User: The target is antibiotic biosynthesis monooxygenase from Microbacteriaceae.

Target sequence: MSIVVIATITPQDGKLPELTAAFEEATPLVQQEPGCEQYALYSDGSVIVTIERWASPEALEAHLAAPAVTALLARAGSLLAAAPEIRTIEALGFGDAVKGD

Starting binder: SLEEAENYLMFVEAILDHLAELTLKQIEKAEEAGEDVEKAAKYYLKKYEKKADVLLKAYADFVEELEKKQ

Co-folded model of the target and the binder:
């Protein structure tokens, strides 16, 4: 069962570039993790938003303690102004599989 | 600094909270499927503990490195 995750990560004032660089470094590593179906990074200039899809709860569980995450923490763990907002949701599967998710 | 350690822990705690929510959902789904809830809970909580240990070690390592910079 596919799991969708949306996370909003809020950096301290002036730290968005450093946070962005940390996610840029981590992204290809996360994308190689077993069961990673999507790991996409977005920003509005103030926060970073991840939109993720994992093949199973087990794949997401493994990701949350995987080397890519601990490396991200090492580089960016102290840069936040607030606790990340993380939501787990399920795809409703409407329409075309590529366009609809 | 103390502020850096607090911010790092805040990030780690958010990940741990997310992992805990996932763990509870997995146990709930096992119950809905008619599985042995006690056995499922033992299995999923043990997996949670192993992952939590990894994240808490990352925090401990970060704090240790901060102490070396003082």
């Amino acid at each position: 069962m596919s799991i969708v995750v949306i996370a909003t990560i809020t950096p301290q004032d002036g730290k968005l570039p450093e946070l962005t660089a940390a996610f840029e470094e981590a992204t290809p590593l996360v994308q190689q993790e077993p069961g990673c179906e999507q790991y996409a990074l977005y920003s509005d200039g103030s926060v970073i938003v991840t939109i993720e899809r994992w093949a199973s709860p087990e794949a997401l569980e493994a990701h949350l303690a995987a080397p890519a995450v601990t490396a991200l923490l090492a580089r960016a763990g102290s840069l936040l102004a607030a606790a990340p907002e993380i939501r787990t949701i399920e795809a409703l599967g409407f329409g075309d599989a590529v366009k609809g998710d | 600094s103390l502020e850096e350690a607090e911010n790092y822990l805040m990030f780690v705690e958010a990940i741990l909270d997310h992992l805990a929510e996932l763990t509870l959902k997995q146990i709930e789904k096992a119950e809905e499927a008619g599985e042995d809830v006690e056995k499922a809970a033992k299995y999923y909580l043990k997996k949670y503990e192993k992952k939590a240990d990894v994240l808490l070690k990352a925090y401990a390592d970060f704090v240790e490195e901060l102490e070396k910079k003082q």

All structures and binding outcomes here are computed, with no experiment behind them.

The first trial is F11->W + L55->M. Binder F11, in helix 1, touches target L73, G77, L80 and P84; L55, in helix 2, touches target A65. Is this variant predicted to be a poorer binder?

Reply: Yes, far poorer. W11 keeps those contacts and adds target I9, L19, F23, L72 and A76, while M55 still meets A65. Binder V12, H18 and L22 lose some packing, but the contacts don't explain so large a drop.

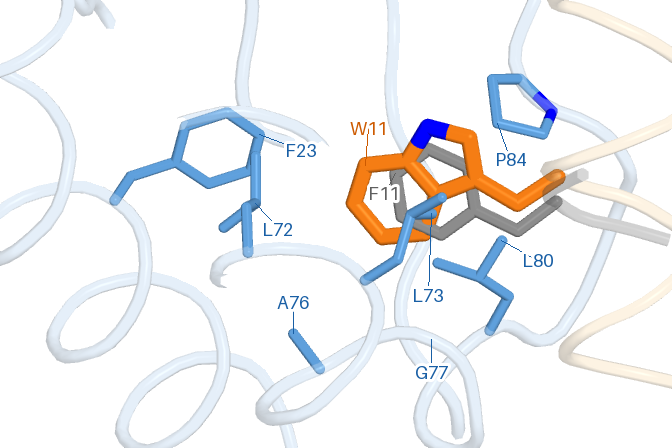
F11->W near target F23, L73 and L80, with the old side chain gray, the new one orange and target residues blue. The close-ups each come from a single predicted structure, whose polar contacts are dashed; the description keeps to bonds found in a majority of the models.

User: Next is Y8->A + M10->F. Y8 lies against target L73 and G77, and M10 against L80, A82 and A83. Improvement or regression?

Reply: A predicted regression. A8 keeps a backbone hydrogen bond to G77 but loses L73, and F10 trades L80 for A81. Either lost leucine contact could matter.

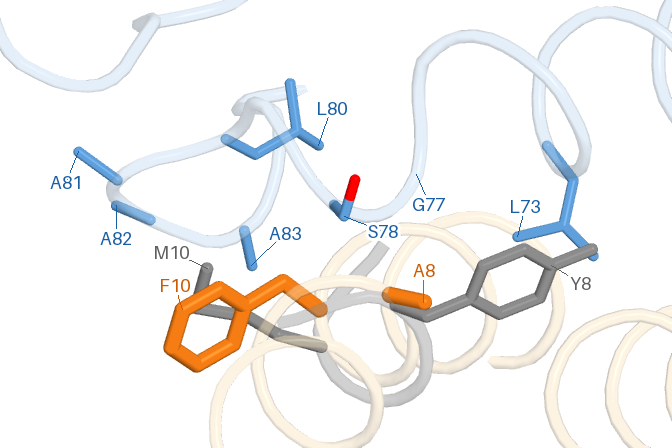
Y8->A + M10->F beside target L73, G77 and L80.

User: With M10->Y alone, at that L80, A82 and A83 patch, is binding preserved, improved or reduced?

Reply: Sharply reduced in the prediction, with no reliable bound arrangement. This target loop probably accommodates flexible methionine better than a rigid ring.

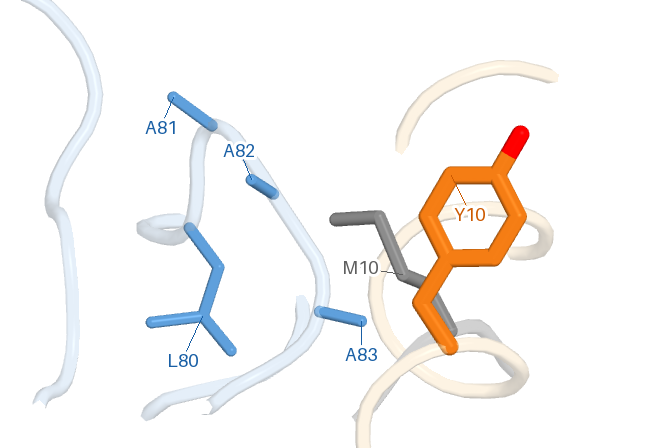
M10->Y beside target L80 through A83.

User: What does Y8->F, against target L73 and G77, do to affinity?

Reply: It raises predicted affinity, and this becomes the parent sequence. The contacts are unchanged, so they don't explain the gain; the hydroxyl may simply be unhelpful on this nonpolar surface.

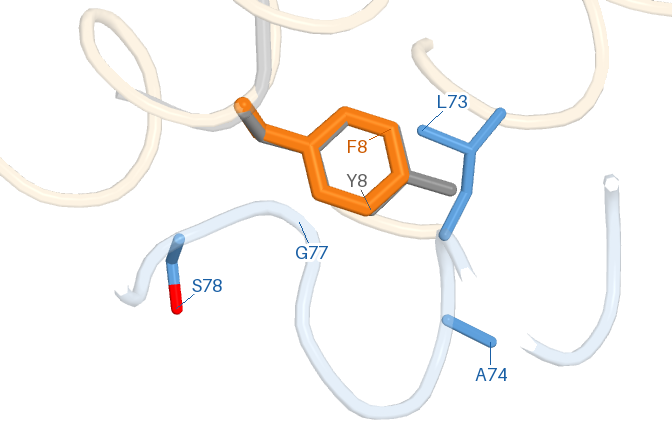
Y8->F beside target L73 and G77.

User: Binder L22 rests on target P57, L60 and E61. Is the L22->M variant a poorer binder?

Reply: Yes, it is predicted to be. M22 touches the same residues, but binder H18 loses target V5 and L60, and Q26 swaps P57 for a hydrogen bond to E61. Leucine's compact shape may support the neighboring packing better.

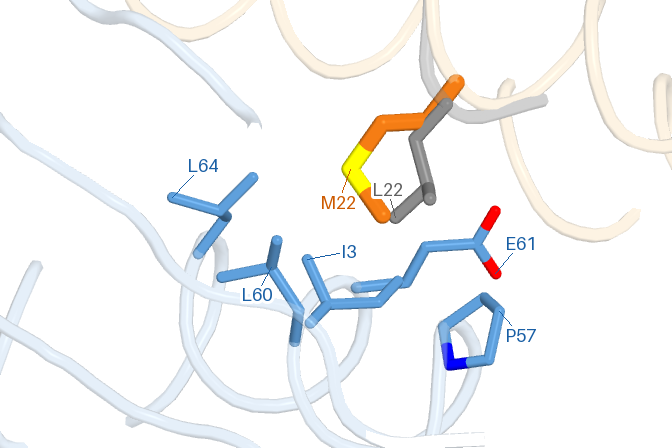
L22->M beside target P57, L60 and E61.

User: Consider F11->L + Q26->M, where F11 sits between target L73 and L80, and Q26 touches P57. Improvement or regression?

Reply: A large predicted regression. M26 keeps P57, while L11 trades G77 for A76. Binder F8 also loses G77, backbone bond included. Leucine may underfill the pocket, though neither mutation is isolated.

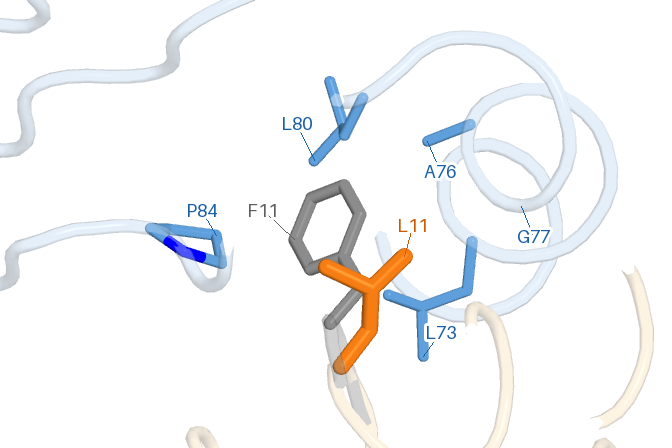
F11->L among target L73, A76, L80 and P84.

User: H18 contacts target V5, L60, L64 and I86 and hydrogen-bonds to T88; Y44 only grazes E58. Is binding preserved, improved or reduced by H18->M + Y44->K?

Reply: Reduced, by prediction. M18 touches L64, I86 and T88 without the hydrogen bond, and K44 stays peripheral. Binder M10, L22 and K47 also lose contacts, leaving no clear single cause.

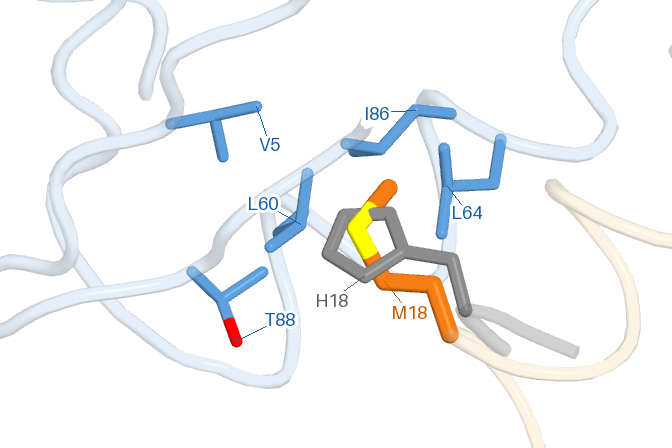
H18->M near target L64, I86 and T88.

User: F8 covers target L73 and G77, and L55 meets A65. What does F8->I + L55->F do to affinity?

Reply: Predicted affinity falls steeply, and no dependable complex emerges. Isoleucine may be a poor substitute for a flat ring, or F55 may crowd the target helix.

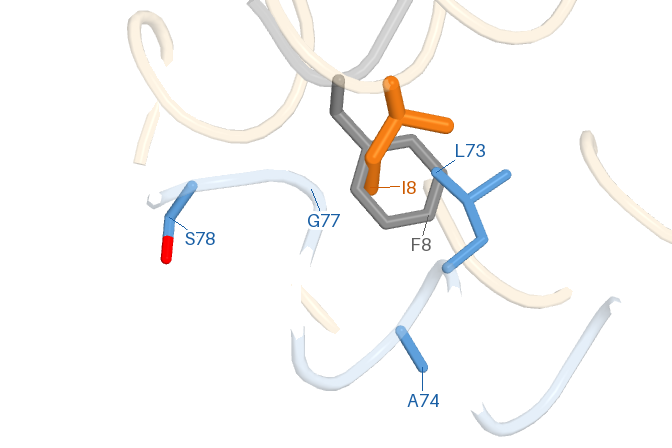
F8->I beside target L73 and G77.

User: Is F11->K, replacing the ring against target L73, G77, L80 and P84, a poorer binder?

Reply: Yes, far poorer in the prediction, with no convincing placement. Burying a charge among these nonpolar residues is probably too costly.

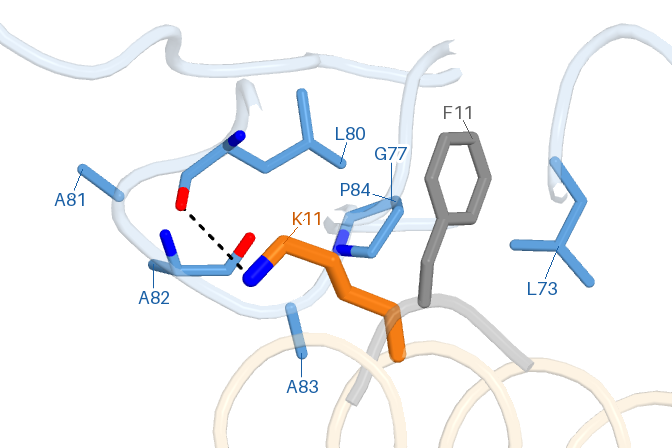
F11->K near target L73, L80 and P84.

User: Now F11->W + H18->T, changing that same ring and the histidine bonded to target T88. Improvement or regression?

Reply: A predicted improvement, and both mutations enter the parent sequence. W11 again reaches target I9, L19, F23, L72 and A76, while T18 keeps only L64 and I86. Deeper nonpolar burial plausibly helps, but W11 made identical contacts in the first trial, so any benefit seems to depend on context: T18, F8 or retaining L55.

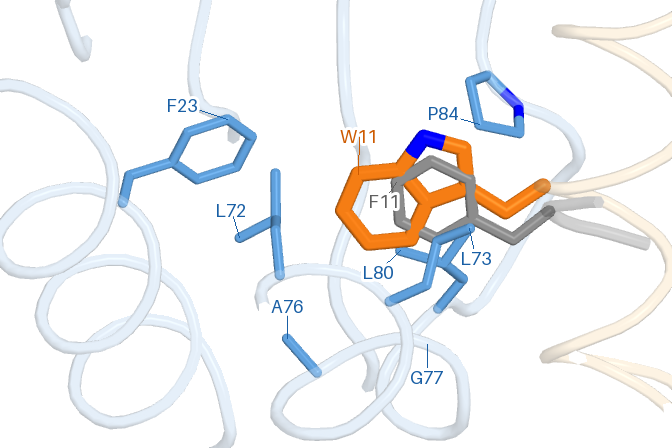
F11->W among target F23, L72, L73 and L80.

User: N7 touches target S78 and hydrogen-bonds to the L80 backbone; K51 touches E61 and A65. Is binding preserved, improved or reduced after N7->S + K51->R?

Reply: Predicted binding improves, and both are carried forward. S7 hydrogen-bonds to the backbone of target G77, L79 and L80. R51 forms a salt bridge and a backbone hydrogen bond with E61, as binder K47 lets go of it. A small hydroxyl suits a tight loop and arginine suits a glutamate, so either may contribute.

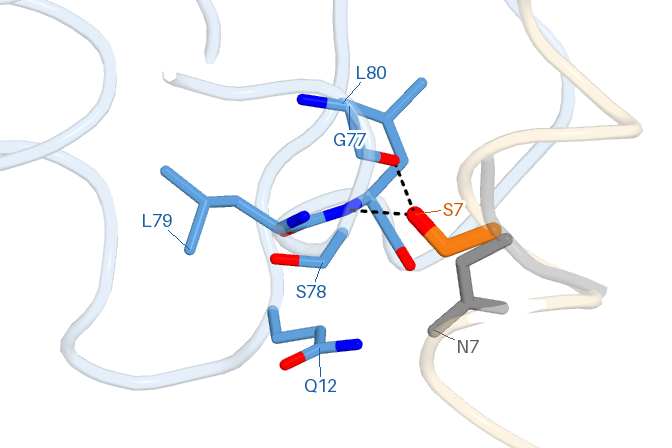
N7->S beside target G77 through L80.

User: Binder Q26 now hydrogen-bonds to target E58. What does Q26->R do to affinity?

Reply: Nothing meaningful; predicted affinity holds steady, and the parent sequence stays. R26 touches P57 and forms salt bridges with E58 and E61, but binder R51 loses its backbone bond to E61. These changes may cancel.

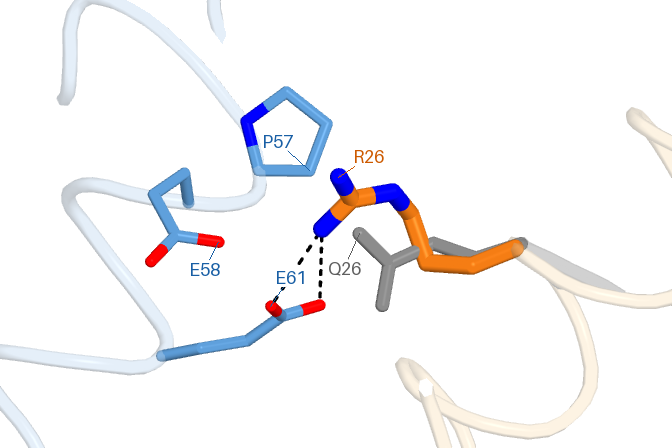
Q26->R near target P57, E58 and E61.

User: S7 bonds to the target loop's backbone, and L22 touches L60 and E61. Is S7->A + L22->F a poorer binder?

Reply: Yes, as modelled. F22 adds target I3, P57 and T88, but A7 cannot make serine's hydrogen bonds, and binder Q26 releases E58. The missing hydroxyl is a plausible cause, though the ring could also contribute.

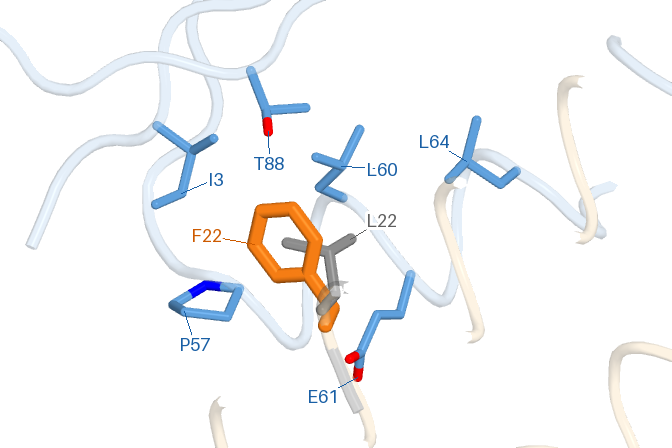
L22->F near target I3, P57, L60 and T88.

User: F8 lies on target L73 and G77, while T23 hardly reaches E61. Is F8->W + T23->Y an improvement or a regression?

Reply: A large predicted regression. W8 adds S78 and Y23 hydrogen-bonds to E61, but binder R51 loses its packing and backbone bond there, and Q26 loses E58. Y23 may compete with R51, or W8 may be too bulky.

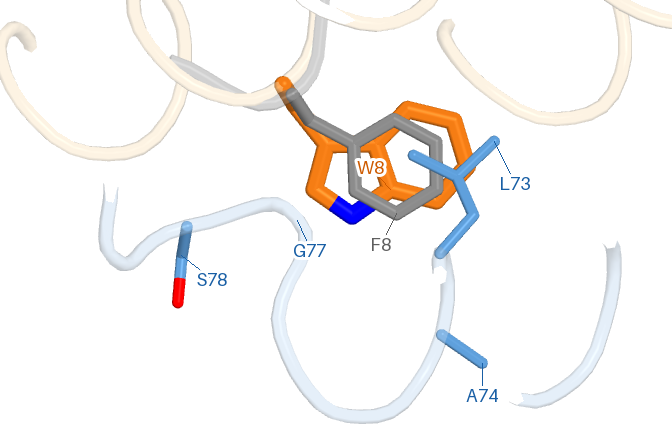
F8->W beside target L73, G77 and S78.

User: W11 fills the pocket around target F23 and L73, and binder L19 touches target E61 and L64. Is binding preserved, improved or reduced with W11->N + L19->Y?

Reply: Greatly reduced in the prediction, with no trustworthy binding geometry. Small, polar asparagine probably leaves the pocket unfilled, though Y19 may share the blame.

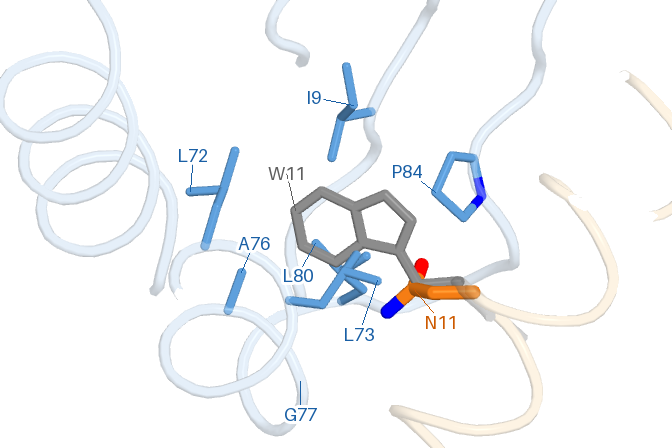
W11->N near target I9, L73 and L80.

User: What does L19->V + V54->W do to affinity? Those binder residues meet target E61 and L64, and A65, respectively.

Reply: It lowers predicted affinity sharply. V19 only brushes L64, W54 leaves A65 and just skims T70, and binder R51 loses its salt bridge. Valine may be too short, or tryptophan too large for the gap between helices.

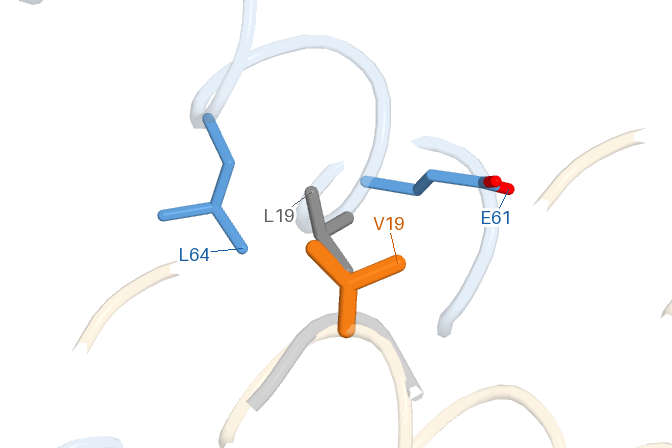
L19->V beside target E61 and L64.

User: Binder L19 rests on target E61 and L64, and K25 lightly touches T88. Is L19->F + K25->N a poorer binder?

Reply: Yes, it is expected to be. F19 keeps both contacts, N25 has no lasting one, and binder R51 loses its backbone bond to E61. Despite gains elsewhere, the ring may disturb that arrangement, but its effect isn't isolated.

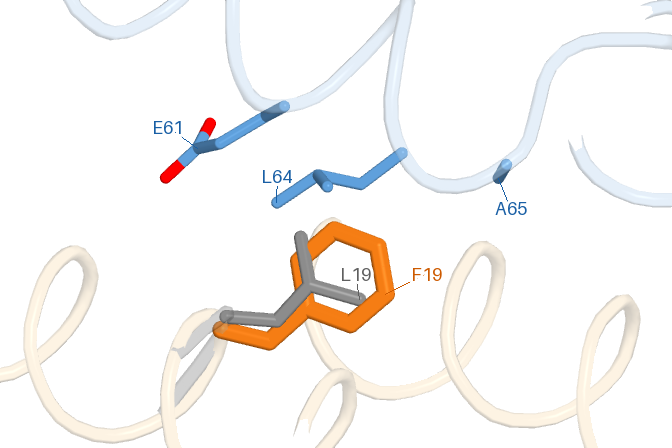
L19->F beside target E61, L64 and A65.

User: Which design is best overall, and what does this target want?

Reply: The best carries N7->S + Y8->F + F11->W + H18->T + K51->R and is predicted to bind far better than the start.

Its sequence: SLEEAESFLMWVEAILDTLAELTLKQIEKAEEAGEDVEKAAKYYLKKYEKRADVLLKAYADFVEELEKKQ

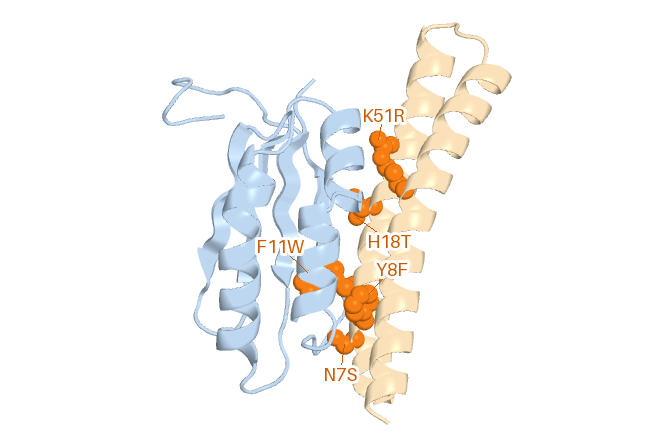
The final complex, with the target pale blue, the binder pale orange and changed side chains as orange spheres.

The predictions favor an interface carried mainly by binder helix 1. Position 11 wants a large aromatic in the target's F23, L73 and L80 pocket, with tryptophan favored in the company of F8 and T18. Position 8 prefers phenylalanine over target L73 and G77, and position 10 methionine against A82 and A83. Leucines at binder 19 and 22 suit the target's L60 to L64 stretch.

Around this core, the predictions favor serine at 7 for the target loop's backbone and arginine at 51 for target E61, though these were gained only as a pair. Position 26 accepts glutamine or arginine.

They argue against charged or small polar residues at 11, rings at 10 and, less certainly, extra bulk at 23, 54 and 55. Added contacts alone do not ensure better predicted binding.